# Design review: an antibody Fv against an allene oxide cyclase barrel-like protein

The target is an allene oxide cyclase barrel-like domain-containing protein from Actinomycetes, possibly a single domain of it. All structures and binding outcomes here come from computation, not experiment.

Target sequence: MLELRMIEKTTKIHMNMEVDPRHVPVGWVALYFDDLYDESGTELIGKAYGVNHAIGERKSDGHMIQYVTEQFHLEDGSLCAEGPMDRQAVIAQEWVQIPVKGTAGIYLGMSGLWSWRLIDLTDPLIPLVSNIKLGP

Starting design: VH: QVQLQESGPGLVKPSETLSLTCAVSGYSISSDNYWGWIRQPPGKGLEWIGSISYSGSTYYNPSLKSRVTISVDTSKNQFSLKLSSVTAADTAVYYCAGLAGLKFVFFNWGQGTLVTVSS VL: QSVLTQPPSVSAAPGQKVTISCSGSSSKIGDLEISWYQQLPGTAPKKLIYDNSRRASGIPDRFSGSKSGTSATLGITGLQTGDEADYYCGTEDDKDGWVFGGGTKLEIK

Backbone model:
């Protein structure tokens, strides 16, 4: 079992349309670039980039469901996570869990979960706690 | 840290154009969020002047709209305010600020700069 | 026409509690997210409360916010002399853009 404990901060984001982030429409896409820091949030240890896509409202509660794909690039290898997520849970700063697998380096052949949550919704760098647990 | 700093003349003559620039450091103004101008006449409350989105769209206070232009210079990571045809009523402390896109709160404010309109 | 009404001032002794109201038309307040800002003397405003009730990072829990019907309320308990400031509510209205309340001066006596 391998564990990565990181802080992510967004350095750049591109969107296909301007939206009210409280009420994003189906078809909204955000491409983002993050710096990866160690658990203290001070030492740069890698980079990530990803895409969020608003894909549809869940019928049971009307919550917008997004699909996320994020690639993690660290000195000792790389990983890719993707899966659906509930936008309302994200902005409520709840923990989100997304499947992840190693794609290169020491992580190759491993899989597990990427668990994350937003730290401060008012910070323009969109900081999040980002934990990855991997196993064979 | 994201920091905002206003600059521009502190004295403007009546009927001329008030022109201010806000330099943003620690974040790209074209990435996301909105960037705005708020003023406060001495001893009075806050008045939103206008904002510019990360995509370049502008939003203006209806009471000022005919006199206001807000623009962005992405190469300098700055945004600007022009307020035309000023009078003594436009004397105020002018703040630039960032507006958080996720939760619609002015997350960082500049220190403010007093602009006096006087002959 | 977009107006957020706040009392011009409130006062209380150190250690006490105050509330500051922010009222608007039912259609504006009921559908909109309210934020609160603290402006200490001689300084720029700073974020205090957002999304009606969430505290900004670093704000102590003796500051609270709520919204009900056409009114929003900022509550401050355990008052300290350093809380003496002007307090503004604000919201974004899709018709008029950003609107701030007139401000409330908190005096600690």
């Amino acid at each position: 079992m391998l564990e990565l404990r990181m802080i992510e901060k967004t350095t750049k984001i591109h969107m296909n349309m301007e939206v009210d982030p409280r009420h994003v429409p189906v078809g909204w896409v955000a491409l983002y670039f993050d710096d990866l820091y160690d658990e203290s949030g001070t030492e740069l240890i890698g980079k990530a980039y990803g895409v969020n896509h608003a894909i549809g409202e869940r019928k049971s509660d009307g919550h917008m469901i997004q699909y996320v794909t994020e690639q993690f690039h660290l000195e000792d290898g790389s990983l890719c996570a993707e899966g659906p997520m509930d936008r309302q849970a994200v902005i409520a700063q709840e923990w989100v869990q997304i499947p992840v697998k190693g794609t290169a380096g020491i992580y190759l052949g491993m899989s597990g979960l990427w668990s994350w949550r937003l730290i401060d919704l008012t910070d323009p760098l969109i900081p999040l706690v980002s934990n990855i647990k991997l196993g064979p | 840290q994201v920091q905002l700093q206003e600059s521009g003349p502190g004295l403007v003559k009546p009927s001329e154009t008030l022109s201010l620039t806000c330099a943003v450091s620690g974040y790209s103004i074209s990435s996301d969020n909105y960037w705005g101008w708020i003023r406060q006449p001495p001893g009075k409350g806050l008045e939103w002047i206008g904002s510019i989105s990360y995509s370049g769209s502008t939003y203006y206070n209806p009471s000022l709209k005919s006199r206001v232009t807000i623009s962005v210079d992405t190469s300098k990571n700055q945004f600007s305010l022009k307020l035309s045809s000023v009078t003594a009523a436009d004397t105020a402390v002018y703040y630039c600020a960032g507006l958080a896109g996720l939760k619609f709160v002015f997350f960082n404010w500049g220190q403010g700069t007093l602009v006096t309109v006087s002959s | 026409q977009s107006v957020l009404t706040q009392p011009p001032s409130v006062s209380a002794a150190p250690g006490q509690k105050v509330t500051i109201s922010c009222s608007g038309s039912s259609s504006k307040i009921g559908d909109l997210e309210i934020s609160w800002y603290q402006q200490l003397p001689g300084t720029a405003p700073k974020k205090l409360i957002y999304d009606n009730s969430r505290r900004a990072s670093g704000i102590p829990d003796r500051f609270s916010g709520s919204k009900s019907g056409t009114s929003a309320t900022l509550g401050i308990t355990g008052l300290q002399t350093g809380d003496e400031a002007d307090y503004y509510c604000g919201t974004e209205d899709d018709k008029d853009g950003w609107v701030f309340g007139g401000g409330t001066k908190l005096e600690i006596k």

Binder residues carry HC or LC for heavy or light chain, each numbered sequentially, and residues without a prefix belong to the target.

The starting Fv sits mostly on target loops. Its second heavy-chain loop, CDR-H2, surrounds Glu18 with hydrogen bonds, while CDR-H1 meets the strand at Ile13. CDR-H3 covers Pro21, Arg22, Leu121, Thr122 and Pro124, and the light chain reaches Arg22, Ile91, Gln93, Asp120 and Thr122. Each round modifies the parent sequence, the best design so far.

## Thr122 and the Ile13 strand

Round 1, HC Val105Tyr + LC Glu33Asp, comes out far behind in the prediction. In the parent, HC Val105 rests against Thr122 and LC Glu33 grazes Arg22. The variant cannot be placed reliably, so crowding by the tyrosine is only a guess.

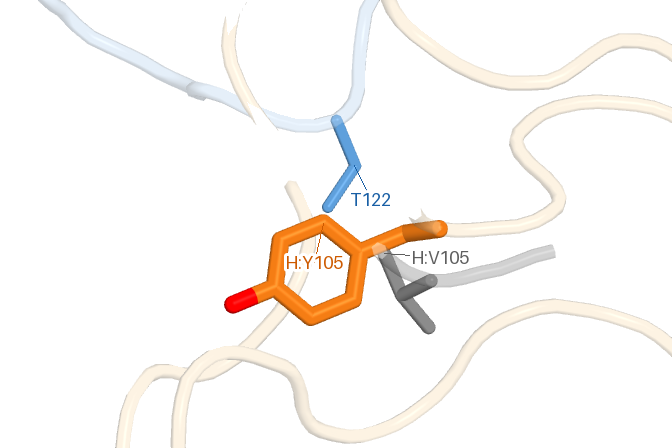
HC Val105Tyr beside target Thr122, with the old side chain gray, the new one orange and the target blue. These views use one predicted model apiece and draw its polar contacts as dashes; the description keeps to bonds found in a majority of the models.

Round 2, HC Ser31Met + LC Tyr50Arg, is much less likely to bind, by the model. The original serine hydrogen-bonds to the Ile13 backbone, and the tyrosine lies against Thr122. No dependable complex emerges to show what their long replacements do.

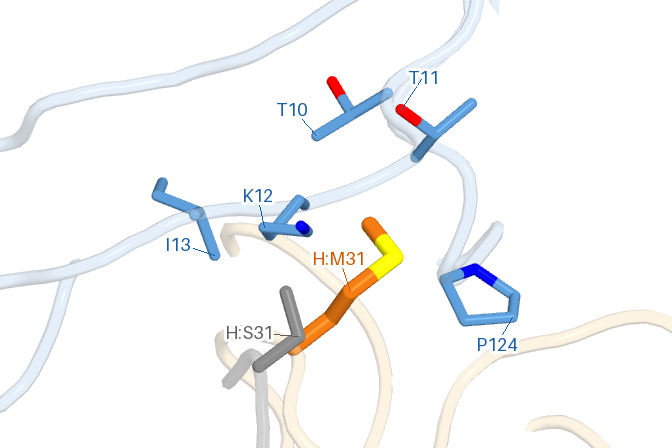
HC Ser31Met with target Thr10 through Ile13 and Pro124.

In round 3, HC Ser31Asp + HC Ser57Arg comes out far ahead in the prediction and becomes the parent sequence. The aspartate keeps the Ile13 backbone bond and adds packing against Lys12 and Ile13. The arginine lies against Glu18, replacing a hydrogen bond. Both put a charge near its opposite, which plausibly helps, though neither swap is tested alone.

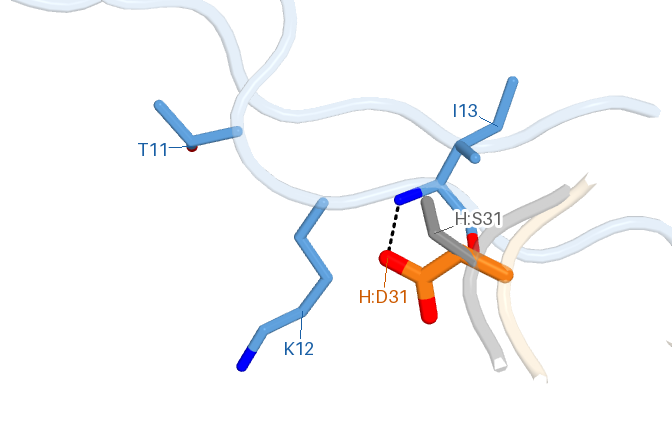
HC Ser31Asp with target Thr11, Lys12 and Ile13.

Round 4, HC Asp31Asn + HC Gly101Tyr, falls behind in the prediction. The asparagine adds a bond to the Thr11 backbone, and the tyrosine meets Met15, Val19 and Pro21, where glycine only brushed Pro21. These gains do not explain the result; losing the charge near Lys12 or the flexibility of glycine might.

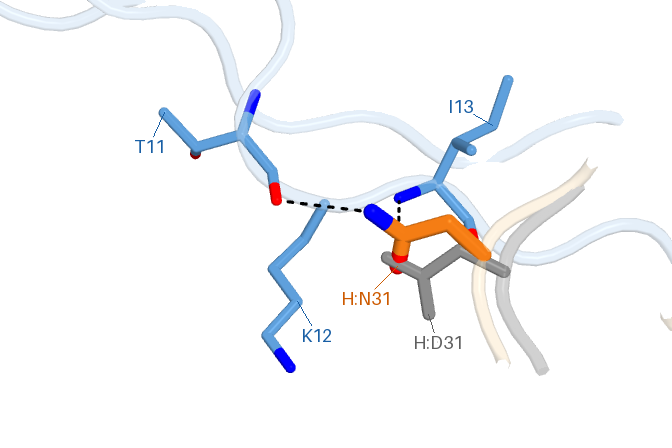
HC Asp31Asn beside target Thr11, Lys12 and Ile13.

## The Glu18 to Arg22 loop and the light-chain edge

Round 5 makes HC Ser53Lys + LC Arg54Trp, and the model finds binding far less likely. The swaps remove side chains that hydrogen-bond to Glu18 (the serine) and to Gln93 and the Ile91 backbone (the arginine). The larger replacements may not fit, but their placement is too uncertain to tell.

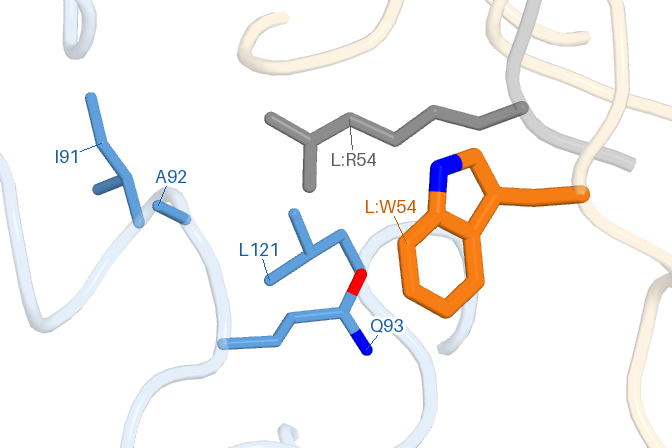
LC Arg54Trp with target Ile91, Ala92, Gln93 and Leu121.

Round 6, HC Gly101Tyr + LC Ser57Leu, trails the parent in the prediction. The tyrosine again covers Met15, Val19 and Pro21, and the leucine turns a faint Asp120 contact into packing and a backbone hydrogen bond. However, HC Phe104 leaves Arg22 and LC Arg54 loses its Ile91 bond. Two setbacks sharing the tyrosine suggest that bulk at HC 101 is costly.

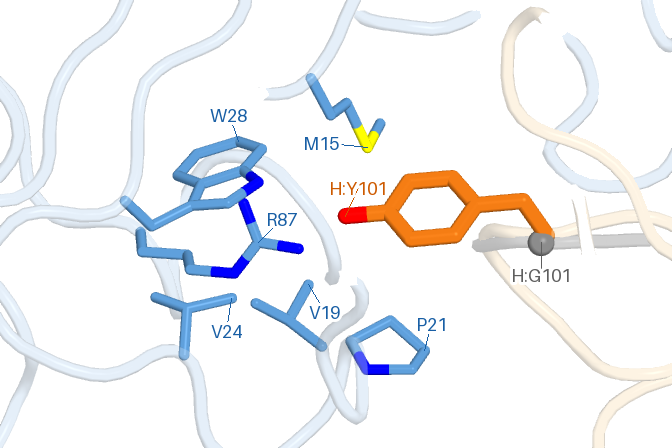
HC Gly101Tyr among target residues including Met15, Val19 and Pro21.

With HC Tyr59Phe + LC Glu33Lys, round 7 is less likely to bind, by the model. Phenylalanine lacks the hydroxyl that bonded to Glu18, and lysine gives up the glutamate's contact with Arg22, perhaps through charge repulsion. A new salt bridge from HC Arg57 to Glu18 apparently does not compensate.

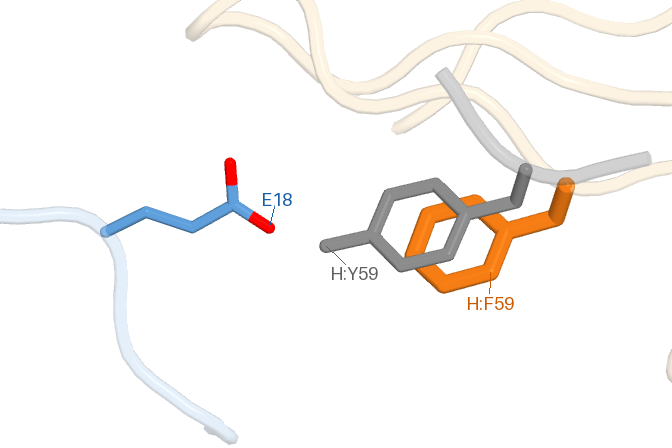
HC Tyr59Phe with target Glu18.

Round 8, HC Asn33Gly + HC Phe107Tyr + LC Asp31Lys + LC Glu33Asp, comes out behind in the prediction. The glycine loses a glancing contact with Pro124, the tyrosine keeps the ring against Thr122 and Pro124, and LC 31 has no stable contact either way. The shorter aspartate hardly reaches Arg22, one possible cause among four swaps.

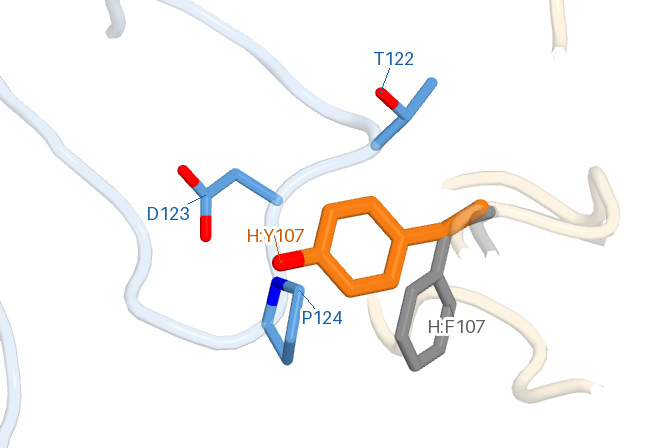
HC Phe107Tyr with target Thr122, Asp123 and Pro124.

## Around Met15, Asp120 and Leu125

The prediction puts round 9, HC Tyr27Trp + HC Asp32Leu, behind the parent. Tryptophan keeps Leu125 but trades Pro124 for Thr10, Thr11 and Ile13, while leucine keeps Met15 and adds Ile126. HC Asp31 loses its Ile13 backbone bond, so the added bulk may disturb how CDR-H1 sits.

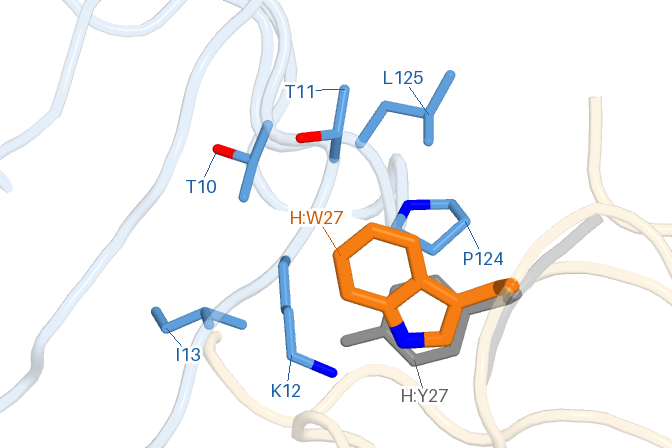
HC Tyr27Trp with target Thr10 through Ile13, Pro124 and Leu125.

Round 10, HC Tyr54Met + LC Asp94Ile, is far less likely to bind, by the model. The tyrosine lay against Met15 and Glu18 and bonded to the Val19 backbone, whereas methionine holds no lasting contact. The isoleucine meets Val19 and Asp20, where aspartate only skimmed Arg22. Losing the ring probably matters, though HC Asp31 also lets go of Ile13.

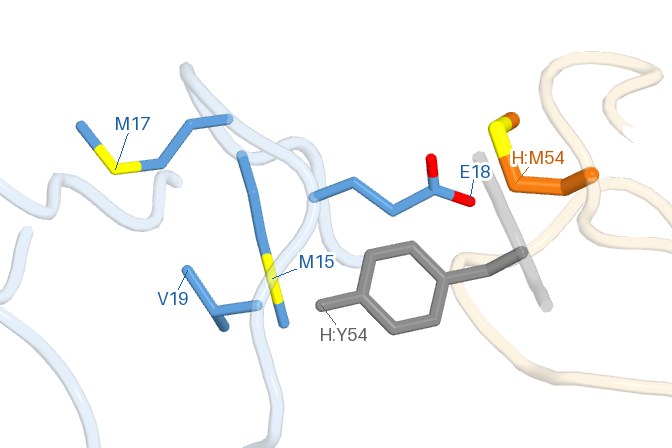
HC Tyr54Met with target Met15, Met17, Glu18 and Val19.

Round 11, HC Gly101Ser + LC Ser57Tyr, comes out ahead in the prediction, and both swaps carry forward. The serine grazes Pro21 as glycine did, and the tyrosine brushes Ile119 as well as Asp120. HC Tyr54 even loses its Val19 bond, so the contacts leave this gain unexplained.

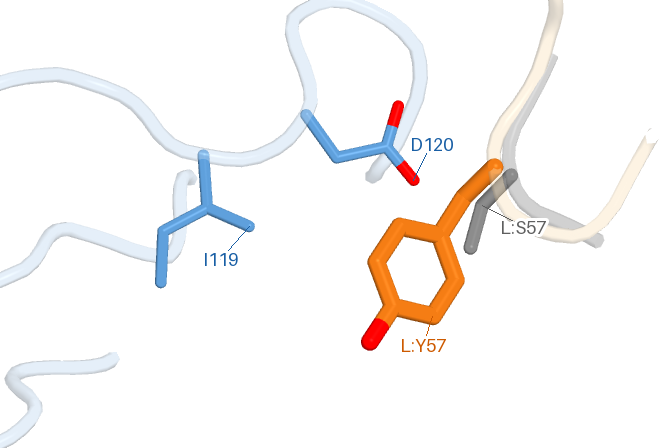
LC Ser57Tyr with target Ile119 and Asp120.

In round 12, HC Tyr27Ile + HC Ser53Leu lands far behind in the prediction. Isoleucine preserves the packing on Pro124 and Leu125, but leucine replaces a hydrogen bond to Glu18 with nonpolar contact, probably a poor exchange beside a carboxylate. HC Tyr54 also leaves Met15, and HC Asp31 loses the salt bridge it makes with Lys12 in the parent.

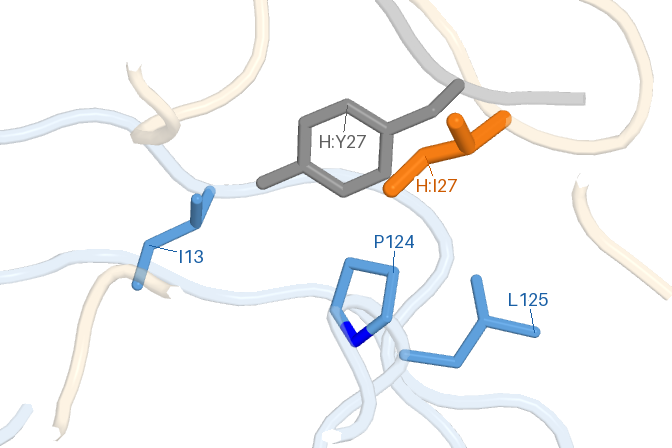
HC Tyr27Ile with target Ile13, Pro124 and Leu125.

Round 13, HC Asp31Gly + HC Tyr34Asn, makes binding much less likely, by the model. Glycine surrenders the Lys12 salt bridge, the Ile13 backbone bond and nearly all the packing. The asparagine loses only faint contacts with Glu18 and Val19, making HC 31 the likelier cause.

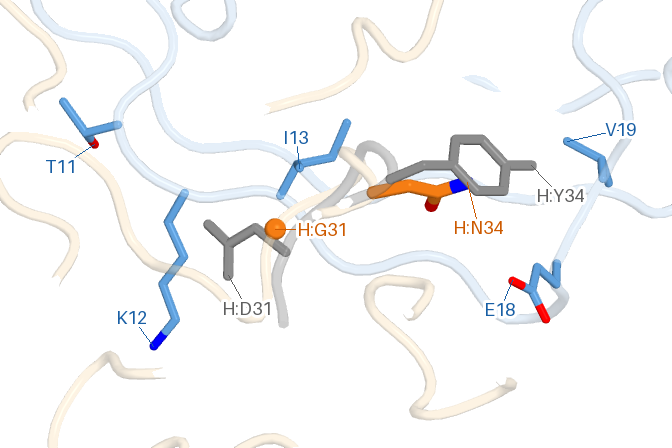
HC Asp31Gly + HC Tyr34Asn with target Thr11, Lys12, Ile13, Glu18 and Val19.

## CDR-H3 between Pro21 and Thr122

Round 14, HC Tyr34Lys + HC Lys103Met + HC Phe104His + LC Tyr57Ser, moves ahead in the prediction and becomes the parent sequence. Methionine keeps Leu121 and adds Arg22, perhaps because it lacks lysine's repelling charge. Histidine exchanges packing on Pro21 for a hydrogen bond to Asp20, while HC Ser101 and HC Leu102 settle against Pro21. HC 34 and LC 57 make little or no contact before or after. The gain belongs to the whole set, and comes despite lost bonds from HC Asp31 to Ile13 and HC Tyr59 to Glu18.

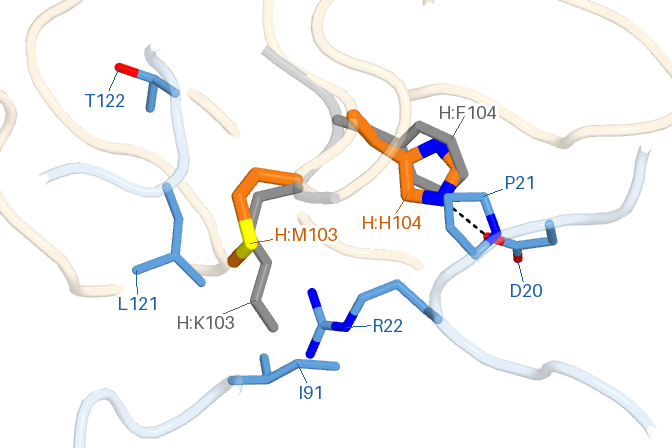
HC Lys103Met + HC Phe104His with target Asp20, Pro21, Arg22, Ile91, Leu121 and Thr122.

Round 15, HC Ser101Leu + HC Val105Ser, is far less likely to bind, by the model. Leucine meets Met15 instead of Pro21, and serine retains little of valine's contact with Thr122. HC Leu102 also leaves Pro21 and HC Arg57 loses its Glu18 salt bridge, suggesting a shift that spreads beyond CDR-H3.

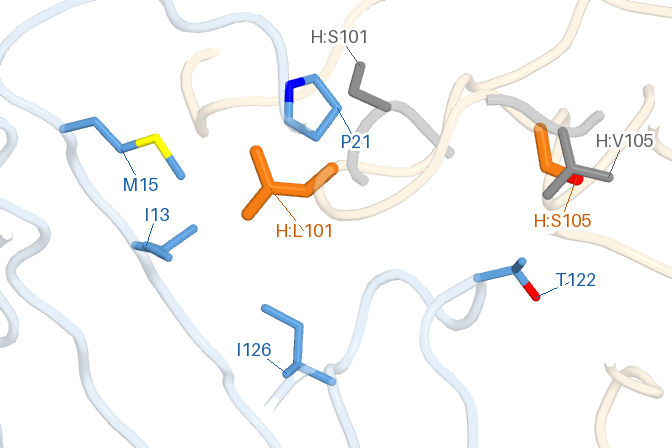
HC Ser101Leu + HC Val105Ser with target Ile13, Met15, Pro21, Thr122 and Ile126.

Round 16, HC Phe107His + LC Ser57Glu, comes out far behind in the prediction. Histidine still touches Thr122 and Pro124, but with a more polar ring. Glutamate brings negative charge close to Asp120, which serine merely skirted. Either could hurt, and the bridge from HC Arg57 to Glu18 disappears again.

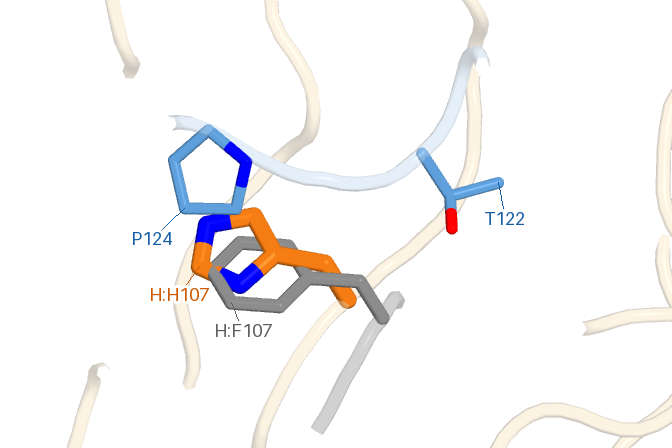
HC Phe107His with target Thr122 and Pro124.

## The whole interface

The best design is that of round 14, far ahead of the start in the prediction and with a confidently modelled interface. It carries HC Ser31Asp + HC Tyr34Lys + HC Ser57Arg + HC Gly101Ser + HC Lys103Met + HC Phe104His, with the light chain back at its starting sequence.

Final design: VH: QVQLQESGPGLVKPSETLSLTCAVSGYSISDDNKWGWIRQPPGKGLEWIGSISYSGRTYYNPSLKSRVTISVDTSKNQFSLKLSSVTAADTAVYYCAGLASLMHVFFNWGQGTLVTVSS VL: QSVLTQPPSVSAAPGQKVTISCSGSSSKIGDLEISWYQQLPGTAPKKLIYDNSRRASGIPDRFSGSKSGTSATLGITGLQTGDEADYYCGTEDDKDGWVFGGGTKLEIK

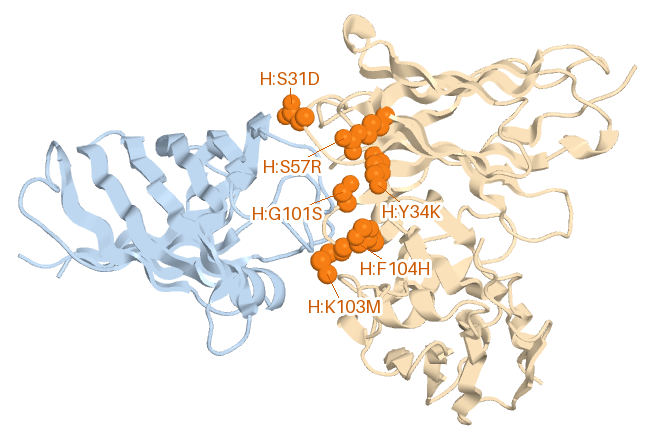
The final complex, with the target pale blue, the binder pale orange and side chains that differ from the start as orange spheres.

Since swaps always come in groups, single-position preferences are inferences. The predictions favor complementary charges: HC Asp31 at Lys12, HC Arg57 at Glu18 and LC Glu33 at Arg22. They also favor a small hydrogen-bond donor at HC 53 for Glu18, with HC Tyr54 against Met15.

In CDR-H3, the favored pattern is a small residue at HC 101, uncharged methionine at HC 103 and histidine at HC 104 facing Asp20. HC Tyr27, HC Val105 and HC Phe107 supply nonpolar packing across Thr122, Pro124 and Leu125. The predictions argue against bulk at HC 53 or HC 101, more polar residues at HC 105 or HC 107, an acid at LC 57, and giving up the acid at HC 31.